Designing a nanobody against a Brassicaceae HSF-type DNA-binding domain

The starting design is a 124-residue nanobody that sits against a largely helical surface of its target, an HSF-type DNA-binding domain-containing protein from Brassicaceae. All structures and outcomes here come from computer prediction, with no experiment to confirm them.

Target sequence: MLQFNSDLYGVLEDPSLESIISWSKSNKSFVIWDPKELIDRGILAQYCYQDLPMLFRFLRLHGFTKVKGSRHLEFGHKKYFARGHPELMEKLQLEVAEKIKKKA

Starting nanobody: DVQLVESGGGLVHPGGSLRLSCAASGRTESIYNMGWFRQAPGKDREFVAAIFWDDGATYYADSVQGRFTISRDNDKNSVYLQMNSLKPEDTAVYYCAARVLVVLGGYPLYADYWGRGTQVTVSS

Residues are numbered sequentially along each chain, not by an antibody scheme. The nanobody's CDR2 covers the target's M54 and R57, while framework residues F37 and F47 meet the target's Y49. Y32 in CDR1 rests on the target's F58 and L61, and CDR3 stretches from the target's Q46 to the helix bearing Q93 and I100. Each round edits the nanobody and compares it with the parent sequence, the best design so far.

1. What happens when CDR3 takes P108->Y and D112->W? The result is a large predicted loss. In the parent sequence, P108 lies against the target's Q93 and V96, while D112 only grazes its Q46 and Y49. The variant cannot be placed reliably. Two bulky rings may crowd the interface, or the loop may need proline's rigidity.

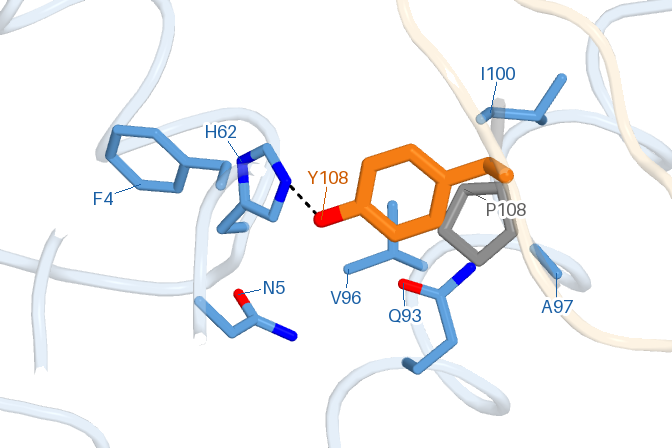
P108->Y near the target's Q93, V96 and I100, with the old side chain gray, the new one orange and target residues blue. In every panel, a dashed line is a polar contact in that particular model; the description keeps to bonds found in a majority of the models.

2. How does L101->Y fare in CDR3? Predicted binding is weaker. Leucine touches the target's I100, and tyrosine keeps that contact while also reaching L61. The nanobody's P108 adds the target's A97 as well. The contacts do not explain the loss, though a large ring with a polar tip may suit this nonpolar spot poorly.

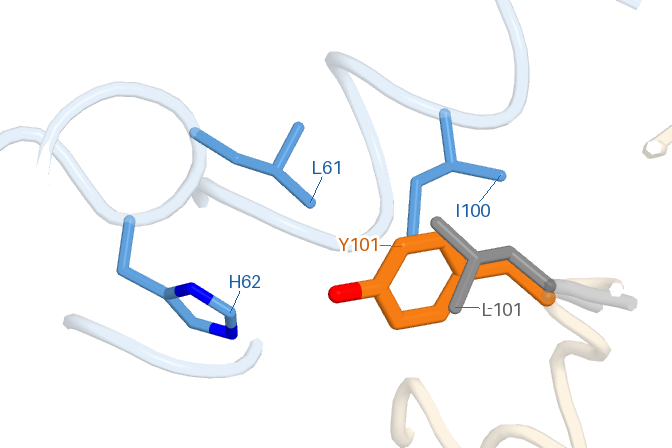
L101->Y beside the target's L61, H62 and I100.

3. What follows from R99->G with V103->R, both in CDR3? Predicted binding falls sharply. R99 normally hydrogen-bonds to the backbone of the target's Q46 and Y47 and leans on Y49, and V103 meets the target's A97, I100 and K101. No dependable pose emerges. Glycine removes the bonding side chain and arginine brings positive charge near a target lysine, so either could be responsible.

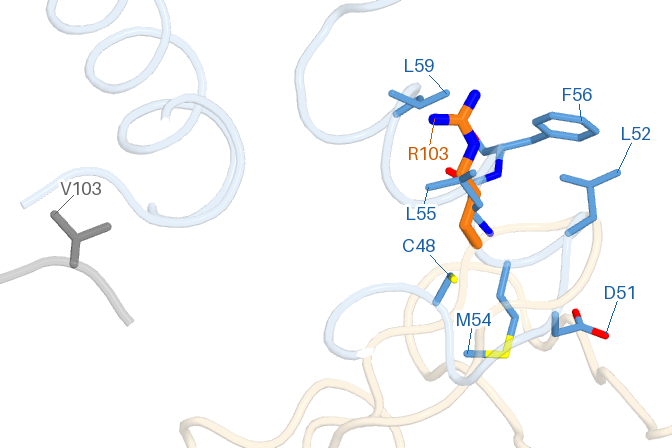
V103->R, with the variant laid onto the earlier pose, and target residues including D51, M54 and L55.

4. What do D55->N in CDR2 and L109->M in CDR3 do? They bring a predicted loss. D55 forms a salt bridge with the target's R57, whereas L109 just brushes the target's Q3. The variant's placement is uncertain. Neutral asparagine cannot keep the charge pairing, which is a plausible cause, but the methionine is not tested separately.

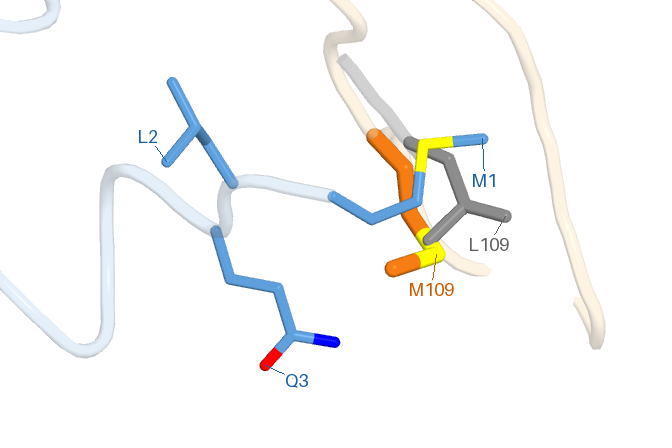
L109->M beside the target's M1, L2 and Q3.

5. What is the effect of F52->D in CDR2? Predicted binding is much weaker. The phenyl ring lies across the target's M54 and R57, and with aspartate there is no trustworthy pose. Although aspartate could in principle pair with arginine, this position seems to need nonpolar surface to cover the methionine and the arginine's stem.

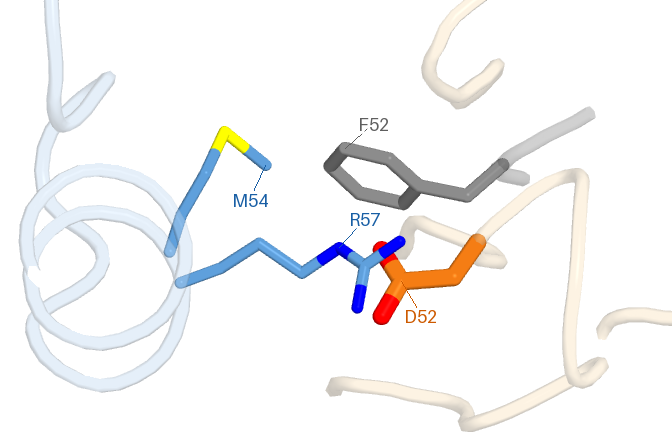
F52->D beside the target's M54 and R57.

6. How does F52->D behave alongside A57->E in CDR2? Again there is a large predicted loss. The nanobody's A57 has only a glancing contact with the target's R57, and the variant finds no reliable position. A second acid evidently does not replace the ring. Since F52->D is already damaging alone, little can be learned about the glutamate.

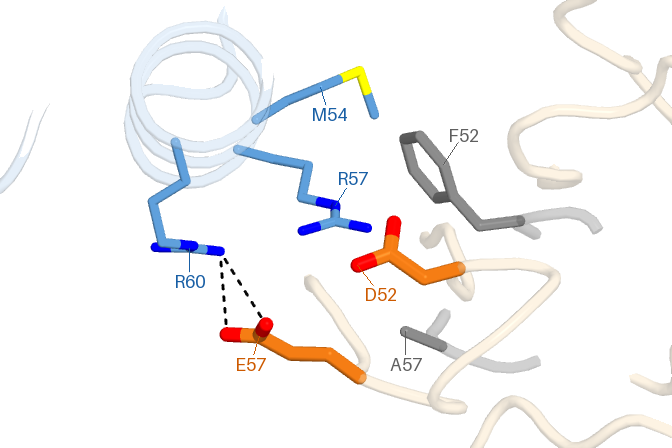
F52->D and A57->E near the target's M54, R57 and R60.

7. Where do V103->P and Y110->F in CDR3 lead? They lead to weaker predicted binding. P103 has no steady partner, where valine touched the target's A97, I100 and K101. F110 stays on the target's F58 but loses tyrosine's contact and hydrogen bond with H62. The nanobody's A50 also leaves the target's M54. Either edit could account for the decline.

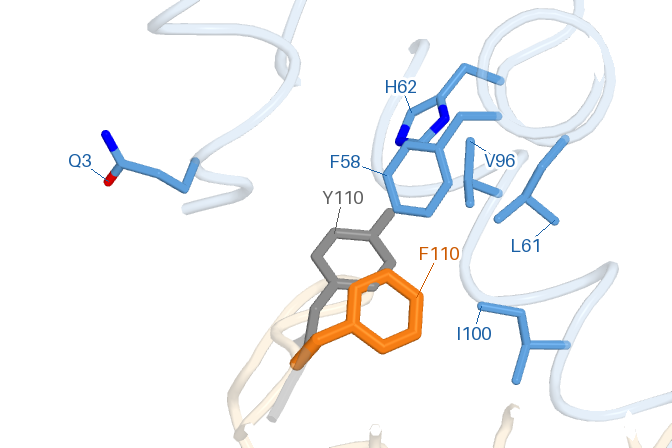
Y110->F near the target's F58, L61 and H62.

8. What about A50->H combined with F52->D in CDR2? The predicted loss is large. A50 and F52 both contact the target's M54 in the parent sequence, and the variant has no convincing pose. Histidine may be too big for alanine's place, but the aspartate alone is enough to explain the result.

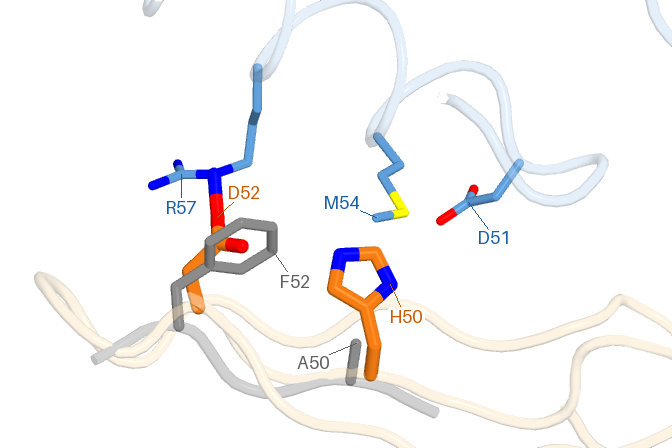
F52->D and A50->H near the target's D51, M54 and R57.

9. What comes of G106->N in CDR3? Predicted binding is essentially unchanged. Glycine skims the target's Q93, L94 and A97, while asparagine settles against L94. A polar amide probably earns little from touching a leucine, and the edit is not kept.

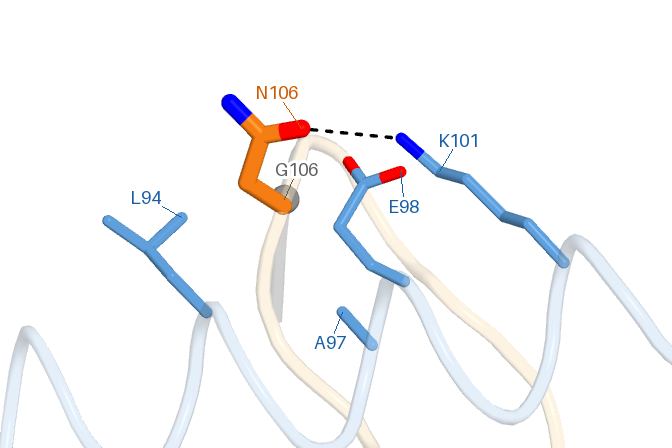
G106->N near the target's L94, A97 and K101.

10. How do R99->L and D112->K in CDR3 turn out? Predicted binding drops steeply, and the variant cannot be positioned with confidence. Leucine's side chain cannot make arginine's hydrogen bonds to the backbone of the target's Q46 and Y47, and lysine reverses a charge near the target's Q46 and Y49. With round 3, this suggests that position 99 needs a hydrogen-bond donor, though neither round isolates it.

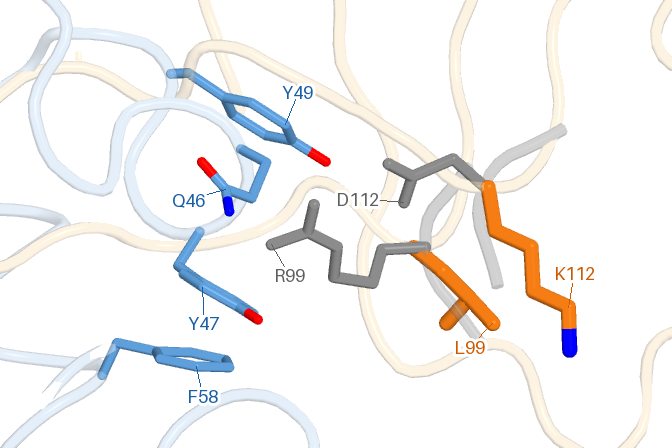
R99->L and D112->K, with the variant laid onto the earlier pose, near the target's Q46, Y47 and Y49.

11. What does F52->V do in CDR2? It gives a predicted loss, milder than with aspartate. Valine still touches the target's R57 but no longer reaches M54, and the nanobody's F47 loses M54 too. Nonpolar character seems to help here, but covering the methionine appears to take a larger side chain.

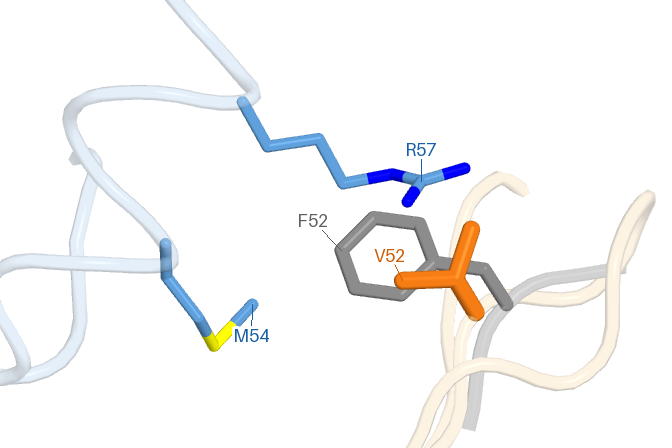
F52->V beside the target's M54 and R57.

12. What results from L101->P and L109->Y in CDR3? Predicted binding stays about level. Proline keeps leucine's contact with the target's I100, and Y109 spreads over the target's M1, L2 and Q3, where leucine only brushed Q3. The nanobody's Y107 also gains a hydrogen bond to the target's E90. These extra contacts yield no clear benefit, and the parent sequence stands.

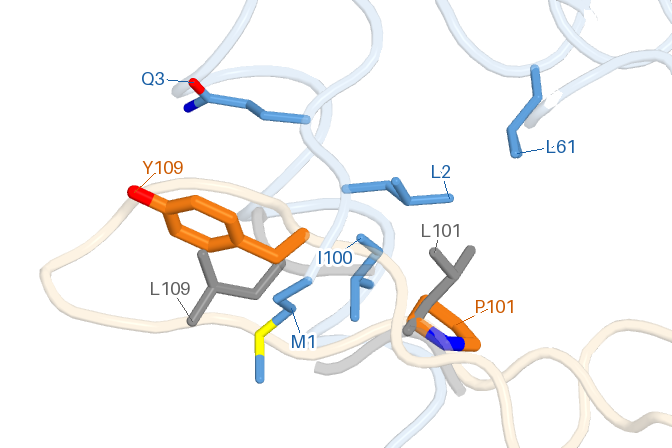
L109->Y and L101->P with the target's M1, L2, Q3 and I100.

13. How does CDR3 respond to Y107->K and Y110->V? The pair gives a predicted gain and becomes the parent sequence. K107 only skims the target's Q3 and Q93, whereas tyrosine rested on Q93. V110 keeps the target's F58 and gives up H62, but its backbone now hydrogen-bonds to that of the target's L2. This new tie may outweigh the losses, which include a hydrogen bond from the nanobody's Y59 to the target's R57. Neither edit can be credited alone.

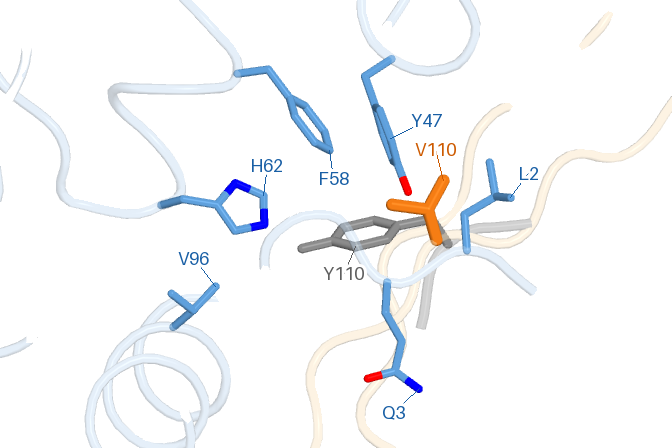
Y110->V near the target's L2, Y47, F58 and H62.

14. What happens with Y32->L in CDR1 and P108->T in CDR3? Predicted binding is far weaker, with no reliable pose. The edits remove a ring from the target's F58 and L61 and a proline from its Q93 and V96. Lost aromatic cover or a looser loop could each be the cause.

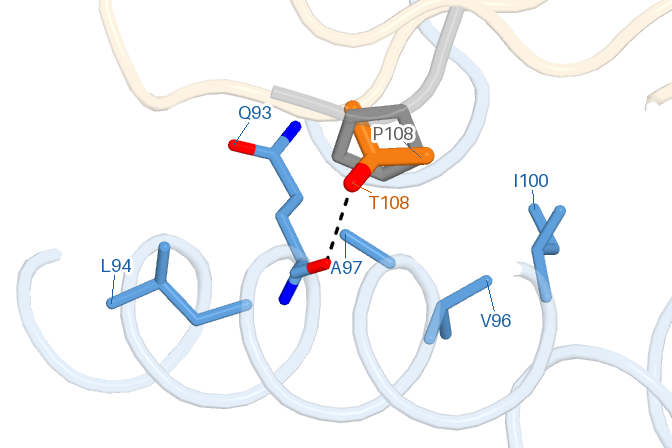
P108->T near the target's Q93, V96 and I100.

15. What do R99->K and L109->W bring to CDR3? Predicted binding is stronger, and both are carried forward. Lysine keeps the hydrogen bond to the backbone of the target's Q46, trades the one to Y47 for simple contact, and stays against Y49. Tryptophan covers the target's M1 and Q3, as leucine does in the parent sequence, but offers a broader surface. New hydrogen bonds join the nanobody's N33 to the target's Y49 and the backbone of P108 to the target's Q3. The fit may improve at both sites, and the credit cannot be divided.

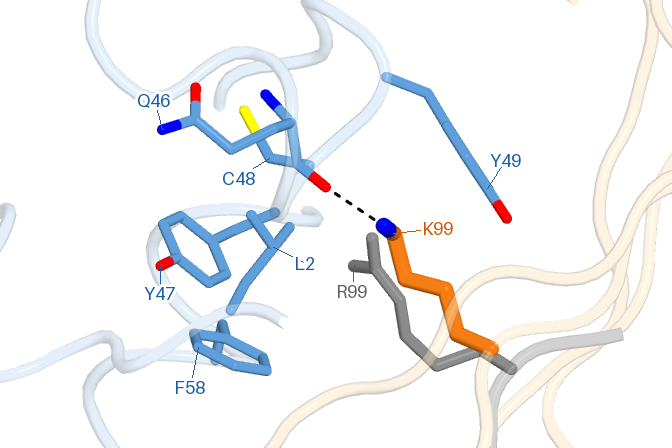
R99->K beside the target's Q46, Y47 and Y49.

16. How does D54->Q fare in CDR2? It causes a large predicted loss. Aspartate forms salt bridges with the target's R57 and K103, while glutamine merely touches K103. This single edit points to negative charge as the important feature between those two basic residues.

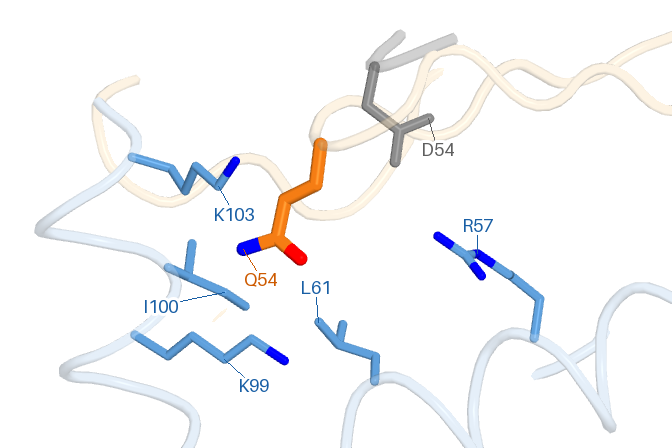
D54->Q near the target's R57, I100 and K103.

17. What is the effect of V110->Y, which restores the starting residue in CDR3? The outcome is a predicted gain, and this becomes the parent sequence. Tyrosine retains valine's backbone bond to the target's L2 and its contacts with Y47 and F58. It also nestles against the target's L2, Q3 and F4 and hydrogen-bonds to H62 and Q93. The ring appears to fill a pocket that valine leaves partly empty, which suggests that the predicted gain in round 13 did not depend on valine's side chain.

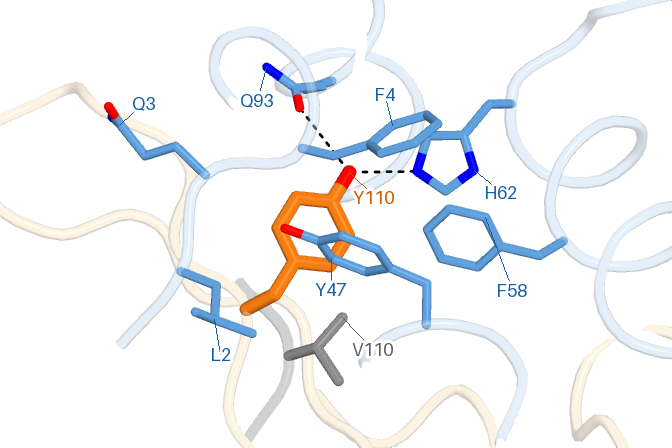
V110->Y among the target's L2, F4, F58, H62 and Q93.

18. Where do Y32->K in CDR1 and D55->S in CDR2 take the design? Predicted binding weakens greatly, and no pose is dependable. Y32 now covers the target's F58, L61 and I100, and D55 pairs with the target's R57 and R60. Lysine would put charge on a nonpolar patch and serine cannot form salt bridges, so both may contribute.

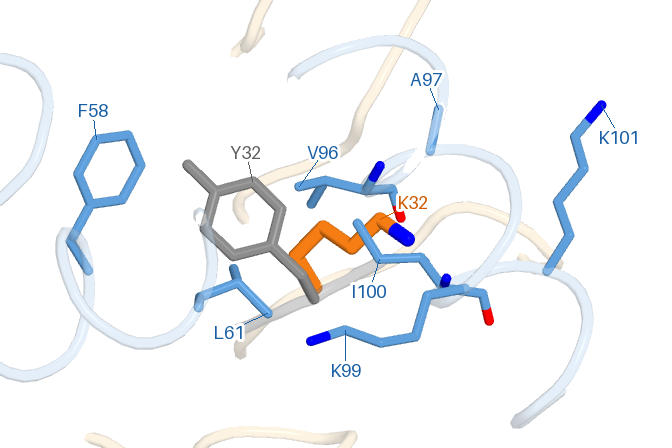
Y32->K, with the variant laid onto the earlier pose, near the target's F58, L61 and I100.

19. What follows from K107->Y and P108->L in CDR3? There is a large predicted loss. Y107 hydrogen-bonds to the target's E90 and lies against Q93, where lysine had only faint contacts. L108 trades proline's seat on the target's E90, Q93 and L94 for contact with I100 and a backbone hydrogen bond to Q93. The nanobody's Y32, F52 and L101 each lose a nonpolar contact. Replacing proline may shift the loop, although neither edit is isolated.

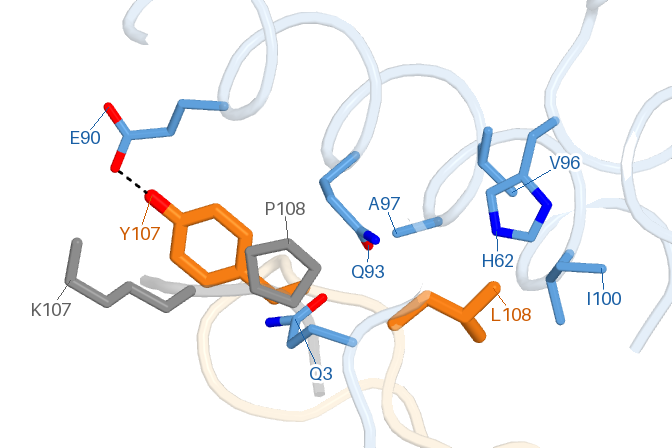
P108->L and K107->Y near the target's E90, Q93 and I100.

The best design is the one from round 17, carrying R99->K, Y107->K and L109->W, with Y110 restored. Its predicted binding is much stronger than at the start, and its modelled interface is confident.

Final nanobody: DVQLVESGGGLVHPGGSLRLSCAASGRTESIYNMGWFRQAPGKDREFVAAIFWDDGATYYADSVQGRFTISRDNDKNSVYLQMNSLKPEDTAVYYCAAKVLVVLGGKPWYADYWGRGTQVTVSS

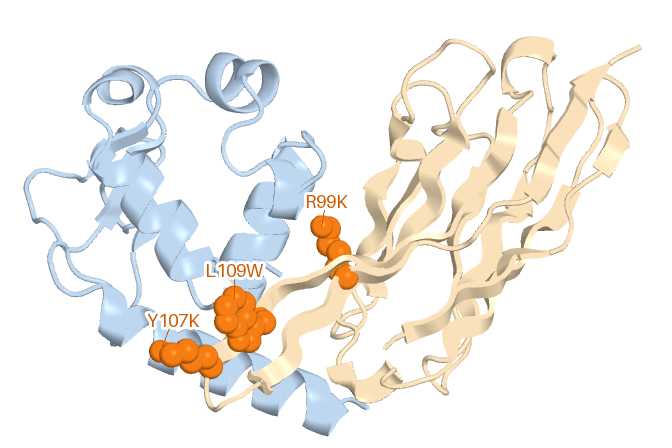
The final complex, with the target pale blue, the nanobody pale orange and side chains that differ from the start as orange spheres.

For this target, the predictions favor a large nonpolar ring at nanobody position 52 over the target's M54 and R57, aspartate at 54 to pair with the target's R57, and tyrosine at 110 in the pocket lined by the target's F4, F58, H62 and Q93. Single edits support each of these.

Paired edits give softer support to the nanobody's Y32 on the target's nonpolar patch, an acid at 55 facing the target's R57 and R60, and proline at 108. They also favor a long hydrogen-bond donor at 99 reaching the backbone of the target's Q46, and lysine at 107 together with tryptophan at 109 near the start of the target chain. The predictions argue against shrinking or charging position 52, neutralizing the CDR2 aspartates, replacing P108 or putting tyrosine at 101, and they show that extra contacts alone do not make a better design.